Client: The target is the 16S rRNA (Guanine966-N2)-methyltransferase from Desulfonauticus, possibly just one domain of it: MIKITGGKLKGRKIFTVSGPGYRPATSRVRESLFSSLGSLGFFRGDEVVLDVFAGSGALGFEALSRGAKTVYFVEKMPKACASLKRTTLDLDLRENTVIICKDAFKALMNFPSRVKFDLIFVDPPYAKKCLLEIMNLILVNNLLKTNGVLIAEVEKSFCVEQDLFSLELIKEKLFGQTKVFIWKK

My starting design is a 70-residue minibinder: MTIAEQMIKHIRQILKGEDLERFLAAFEEYDRTGSTAALDRFFDAAGGELADLRIVAQAYERKIREERAQ

A model of the two together, with the target as the first chain:
Amino acid sequence: MIKITGGKLKGRKIFTVSGPGYRPATSRVRESLFSSLGSLGFFRGDEVVLDVFAGSGALGFEALSRGAKTVYFVEKMPKACASLKRTTLDLDLRENTVIICKDAFKALMNFPSRVKFDLIFVDPPYAKKCLLEIMNLILVNNLLKTNGVLIAEVEKSFCVEQDLFSLELIKEKLFGQTKVFIWKK
Amino acid sequence: MTIAEQMIKHIRQILKGEDLERFLAAFEEYDRTGSTAALDRFFDAAGGELADLRIVAQAYERKIREERAQ
Repeated sequence: MIKITGGKLKGRKIFTVSGPGYRPATSRVRESLFSSLGSLGFFRGDEVVLDVFAGSGALGFEALSRGAKTVYFVEKMPKACASLKRTTLDLDLRENTVIICKDAFKALMNFPSRVKFDLIFVDPPYAKKCLLEIMNLILVNNLLKTNGVLIAEVEKSFCVEQDLFSLELIKEKLFGQTKVFIWKK
Repeated sequence: MTIAEQMIKHIRQILKGEDLERFLAAFEEYDRTGSTAALDRFFDAAGGELADLRIVAQAYERKIREERAQ
């Protein structure tokens, strides 16, 4: 069970999916992450957010609750997409969400050029080691706005070079067996 | 830094060893000739293991073509 931890929808439930590869960020991780985003000036109500590998949408729905304007959810699995749609309807968020039921790589190749994001969450399934490929697509397609923030959650053992993609590393934080990176463009 | 240089810098973070060497040789042929044939052979031989990287390479190749058409 996933509950929203802060903002206007605090305590509301997010419908969930289960199965191999579905591991949502814990409430503790989400609270810490969104506190860090608050310190960086999020959310003012105009932010457009992308949740790549959305799953049940915990990160994207949390962002909406805390004041993001619009969240794009990318998720390829039909059960997960149905769960995103249910939560969107239950929380009355249809006007604030775009649900893209496609493979992440295909979705990232096909955004209109005018669509840019203030904040991008990348939380790939651990069995699929594709963070660097996803970041390449985001950057070569210019999906992240100047001063935009990219957040990745990966397993503890993941290592990244200091000057990765010419992004500024703002924070690297360990949460047990997972690690979160926050980069700024 | 050109788009081709960016591609190589970022691909070095993903491919290692012999796979990287083979990719770089294929990219050199593409860079010189404009033909994707060597890159296609590289990815065909790698099969599904590099399917995600193939999509990344296609994105870079599209941007390189756009840059060179100006």

Where does it sit?

Consultant: Binder helix 4 lies across a largely hydrophobic patch of the target's F105, M109, L137 and V140, bordered by polar E133, N136 and N141. Binder helix 1 reaches the target's L132, E133, N136, L164 and F165. Every residue we discuss above position 100 is the target's; the rest are the binder's. All structures and effects on binding here are computed, not measured.

Client: What does V56L do in helix 4?

Consultant: It is predicted to bind far worse. V56 rests against the target's E133, N136 and L137, while the leucine variant has no reliable placement. The larger side chain may be hard to accommodate in this background. The start remains the best design so far.

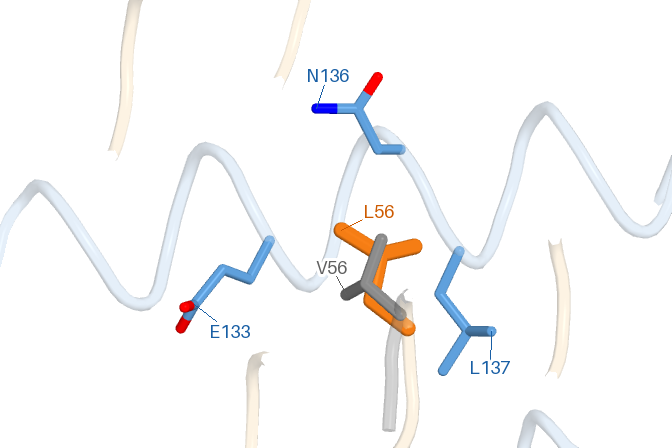
V56L near the target's E133, N136 and L137, with the old side chain gray, the new one orange and target residues blue. Here and below, any dashes link polar atoms that lie close in one sampled model; the text follows the consensus of the predictions, so the two can differ.

Client: And D52N/V56L/K63R?

Consultant: This variant is predicted to bind better and becomes the best design so far. N52 stays against the target's F105 but gives up aspartate's salt bridge to K128. L56 meets N136 and L137, and R63 adds a hydrogen bond to the backbone of V140. Elsewhere, Y60 loses its bond to N136. Leucine's effect evidently depends on its companions, though no single swap can take the credit.

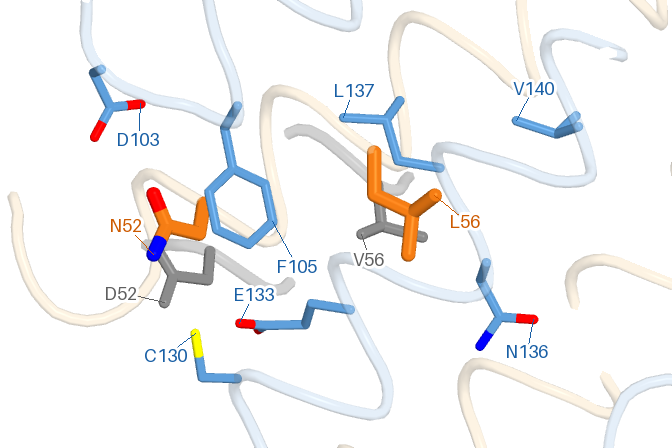
V56L and D52N, with target residues including F105, E133, N136 and L137.

Client: Building on that, what about N52E/R63L?

Consultant: Predicted binding is much worse. E52 still touches F105 and L63 still touches V140, but leucine's side chain cannot hydrogen-bond to the target backbone. The binder's R62 also loses hold of M109. Those losses may matter, as may a negative charge near the target's D103 and E133.

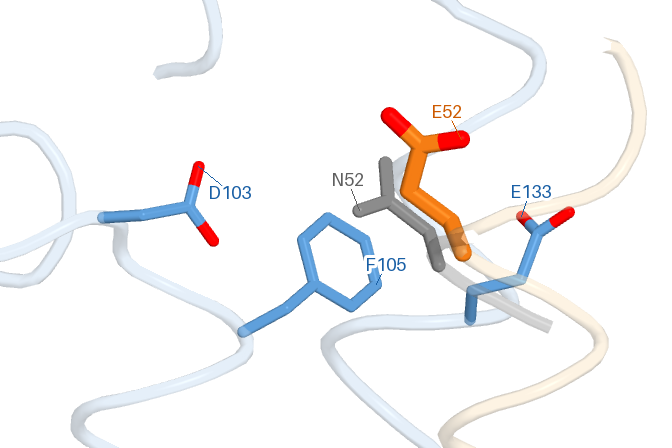
N52E with the target's D103, F105 and E133.

Client: How does A59R fare?

Consultant: It is predicted to bind far worse. A59 sits against the target's M109, and with arginine there is no dependable pose. A long, charged side chain may be awkward where a methyl group meets a hydrophobic surface.

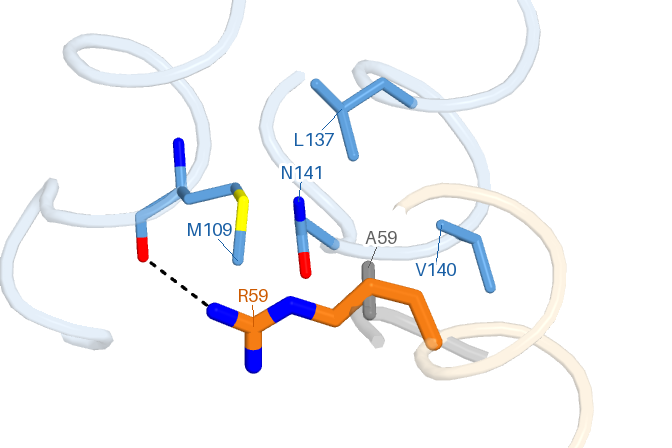
A59R with the target's M109, L137, V140 and N141.

Client: What happens with I14V/I55V?

Consultant: The pair is predicted to bind worse, and the binder settles differently. I14, in helix 1, contacts the target's K129, L132 and E133, whereas V14 only grazes V140. Position 55 moves from F105 and M109 over to L132 and E133. Shortening both side chains may loosen what holds the helices in place on the target.

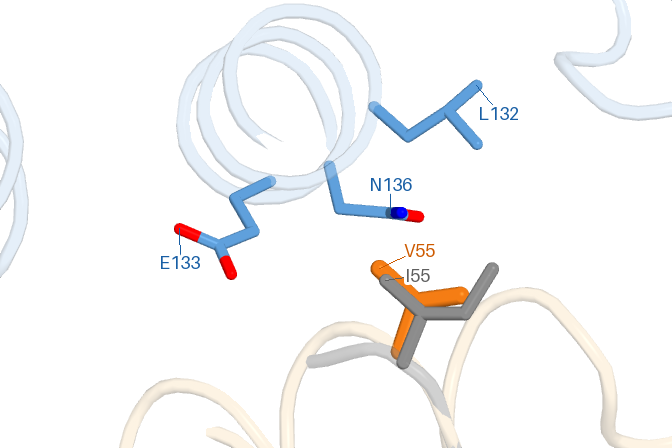
I55V with the target's L132, E133 and N136, the old binder superimposed on the new pose.

Client: And I55V alone?

Consultant: Again the prediction is worse binding. Valine keeps isoleucine's partners, F105 and M109, so the contacts don't explain the drop. With one carbon fewer, it plausibly fills the space less well.

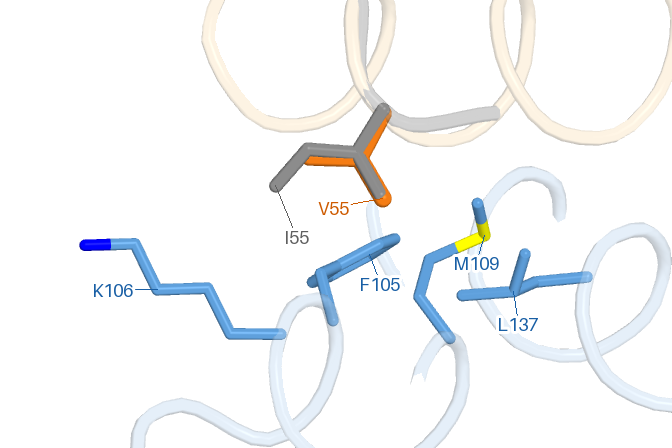
I55V with the target's F105, K106, M109 and L137.

Client: What about Q6L/I14V/A59R?

Consultant: That variant is predicted to bind far worse, with no trustworthy placement. Q6 has no stable target contact to lose, while I14 and A59 both sit at the interface. A59R is damaging by itself in this background, so this says little about the other swaps.

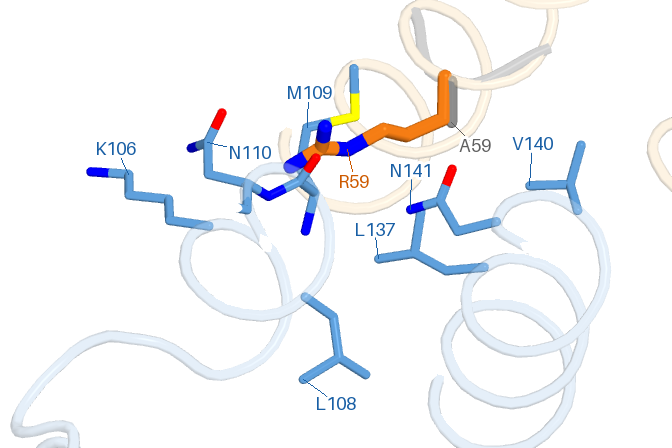
A59R near the target's M109, L137, V140 and N141, the variant superimposed on the earlier design's pose.

Client: How about H10F/L53S?

Consultant: Together they are predicted to bind better, and both carry forward into the best design so far. In helix 1, H10 hydrogen-bonds to the target's N136; F10 gives up that bond but lies against N136, L164 and F165. In helix 4, L53 scarcely reaches E133, whereas S53 hydrogen-bonds to it through both side chain and backbone. Y60 also regains its bond to N136. An aromatic ring suits hydrophobic neighbors and a hydroxyl suits a carboxylate, so either swap could contribute.

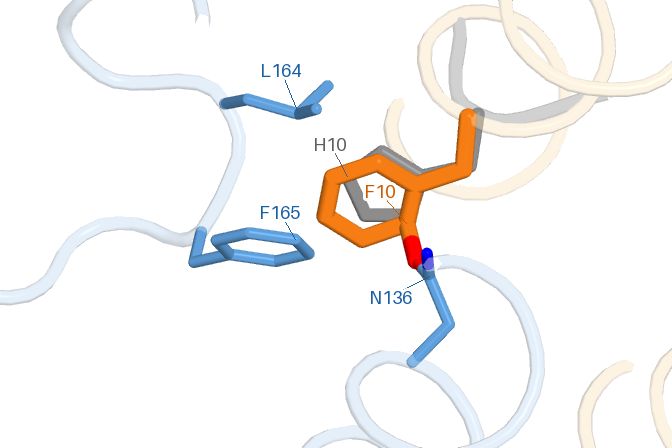
H10F with the target's N136, L164 and F165.

Client: From there, what does Y30W/A59R do?

Consultant: Expect worse binding. Position 30, in helix 2, has no lasting target contact with either ring. R59 touches M109 and V140 and hydrogen-bonds to N141 and the M109 backbone, and helix 1 picks up contacts too. However, S53 loses its bonds to E133, and I14 loses touch with that residue. The gains apparently don't cover the losses.

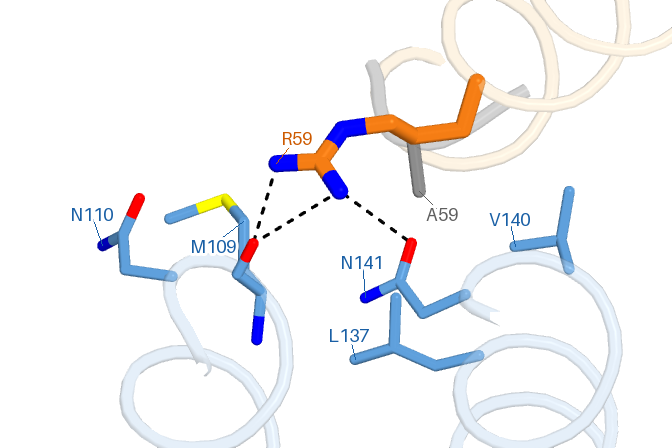
A59R with the target's M109, N110, L137, V140 and N141.

Client: And A59R without the other swap, on the best design so far?

Consultant: It is predicted to bind far worse. R59 makes the same new contacts, and S53 and I14 again let go of E133, although N52 now bonds to it. I infer that making room for arginine disturbs the fit farther along the helix. Why the drop is smaller alongside Y30W is unclear.

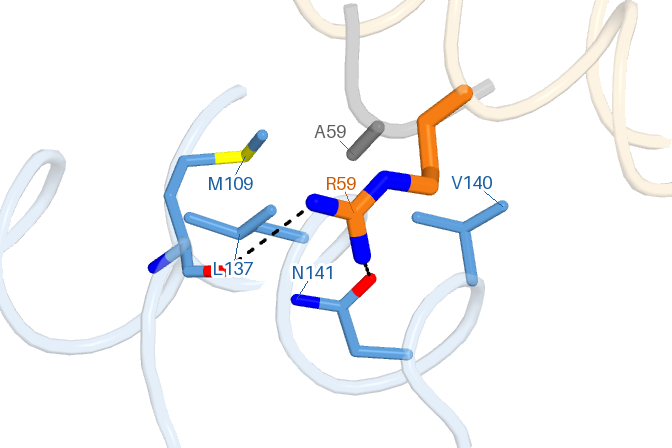
A59R beside the target's M109, L137, V140 and N141.

Client: What about N52A/L56F?

Consultant: Predicted binding is far worse, and the binder finds no convincing pose. N52 normally touches the target's F105, and L56 nestles among E133, N136 and L137. A rigid ring may be too bulky there, but the alanine's share cannot be separated.

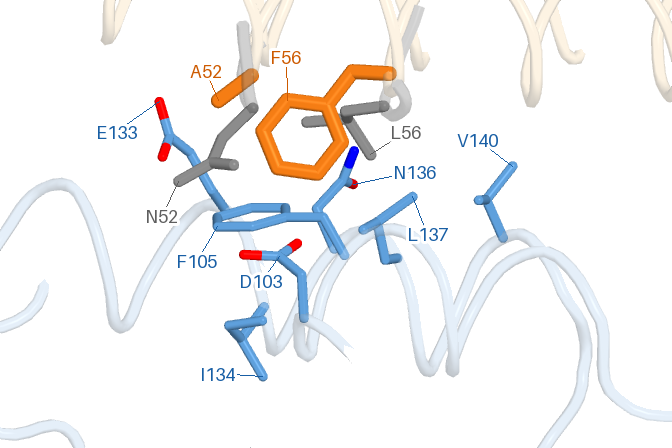
L56F and N52A, with target residues including F105, E133, N136 and L137.

Client: How does R62H/R63K compare?

Consultant: It is predicted to bind worse. R62 lies against M109 and hydrogen-bonds to its backbone, while H62 holds no stable contact. K63 stays beside V140 but lacks R63's bond to that backbone. Arginine's reach and broad hydrogen-bonding tip seem to suit this edge of the site.

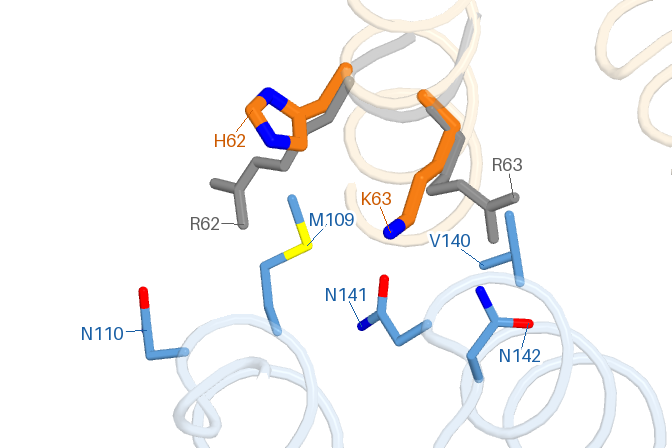
R63K and R62H with the target's M109, N110, V140, N141 and N142.

Client: And N52G/Y60F?

Consultant: Predicted binding is about the same, so neither swap is kept. G52 only brushes F105 and E133. F60 keeps tyrosine's contact with V140 but has no hydroxyl to bond to N136. Unless the swaps offset each other, neither that bond nor the side chain at 52 seems essential.

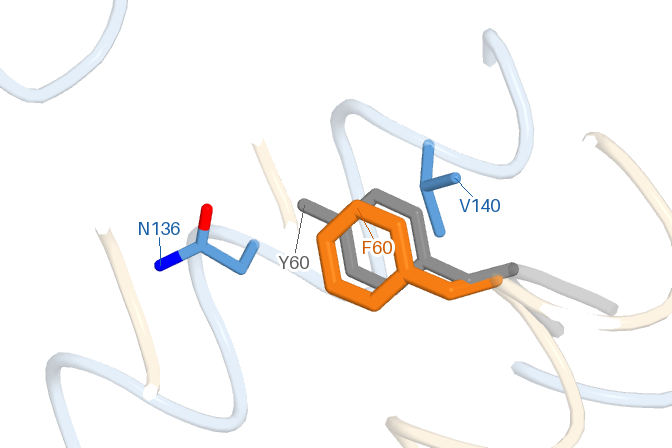
Y60F with the target's N136 and V140.

Client: What does S53L/R62E do?

Consultant: This variant is predicted to bind worse. Leucine loses serine's hydrogen bonds to E133 and hardly reaches it. E62 loses arginine's hold on M109, and a carboxylate cannot donate a hydrogen bond to a backbone carbonyl. Either loss could account for the result.

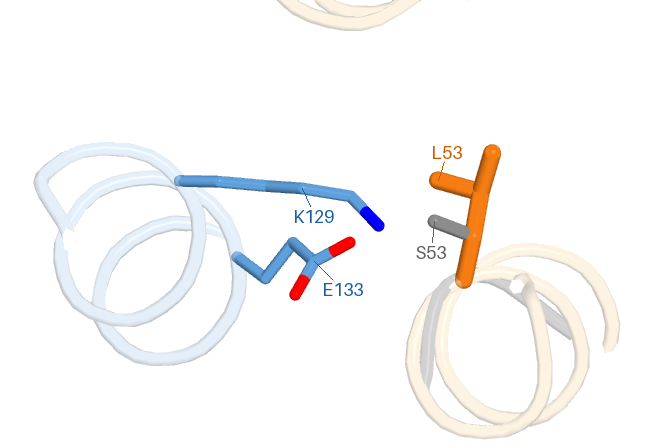
S53L with the target's K129 and E133.

Client: What about K9E/I14N/R63M?

Consultant: The prediction is much worse binding, with no reliable placement. K9, in helix 1, lightly touches the target's D163, which could repel a glutamate. Asparagine puts a polar group where I14 meets L132 and its neighbors, and methionine cannot replace R63's bond to V140. Any of these might contribute.

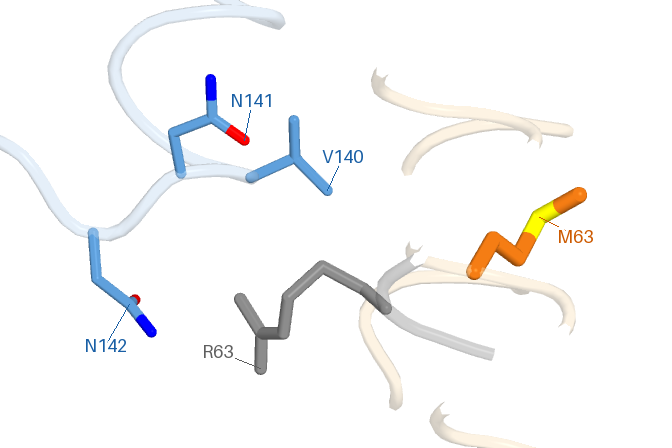
R63M with the target's V140, N141 and N142, the variant superimposed on the earlier design's pose.

Client: And I55A?

Consultant: It is predicted to bind far worse. Alanine still touches F105 but no longer reaches M109, and S53 and I14 lose their contacts with E133, even as N52 gains a bond there. Together with the valine result, this suggests position 55 needs hydrophobic bulk to seat the helix.

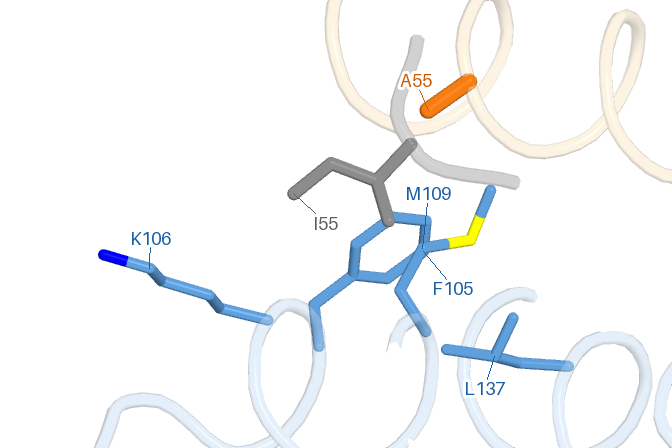
I55A with the target's F105, K106, M109 and L137.

Client: How does A46M fare?

Consultant: It is predicted to bind better and is kept. Neither alanine nor methionine at this helix 3 position has a stable target contact, and I14 even loses touch with E133, so the contacts don't explain the gain. An effect on the binder's own fold is possible.

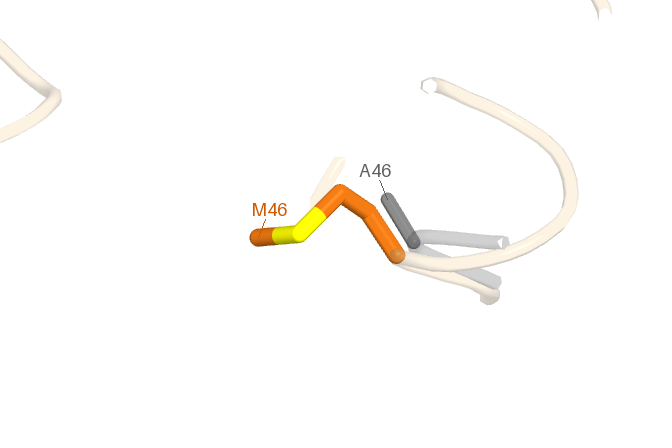
A46M, with no target residue close enough to be drawn.

Client: Which design comes out best overall?

Consultant: The one carrying H10F/A46M/D52N/L53S/V56L/K63R. It is predicted to bind far better than the start, with a confidently modelled interface. Its sequence is: MTIAEQMIKFIRQILKGEDLERFLAAFEEYDRTGSTAALDRFFDAMGGELANSRILAQAYERRIREERAQ

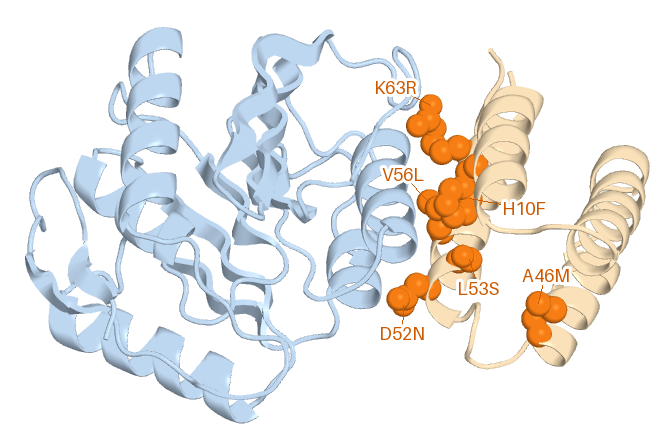
The whole final complex, with the target pale blue, the binder pale orange and side chains that differ from the start as orange spheres.

Client: So what does this target want from a binder?

Consultant: The predictions favor a closely fitted hydrophobic face on helix 4: isoleucine at 55 against the target's F105 and M109, small alanine at 59 against M109, and leucine at 56 against L137, provided it comes with N52 and R63. A ring at 60 covers V140, and its hydroxyl appears optional. Helix 1 adds I14 against K129 and F10, which in the final model meets L132, E133 and N136.

Around that face, they favor hydrogen-bond donors: serine at 53 for E133, arginine at 63 for the V140 backbone, and arginine at 62, which ends up bonded to N141. Those preferences, like the ones at 10 and 14, rest on combined swaps. Methionine at 46 is favored without touching the target.

The clearest things to avoid are shrinking position 55 and putting arginine at 59, even when it makes new bonds. Combinations that put a ring at 56, shorten I14 or replace either edge arginine are also predicted to bind worse.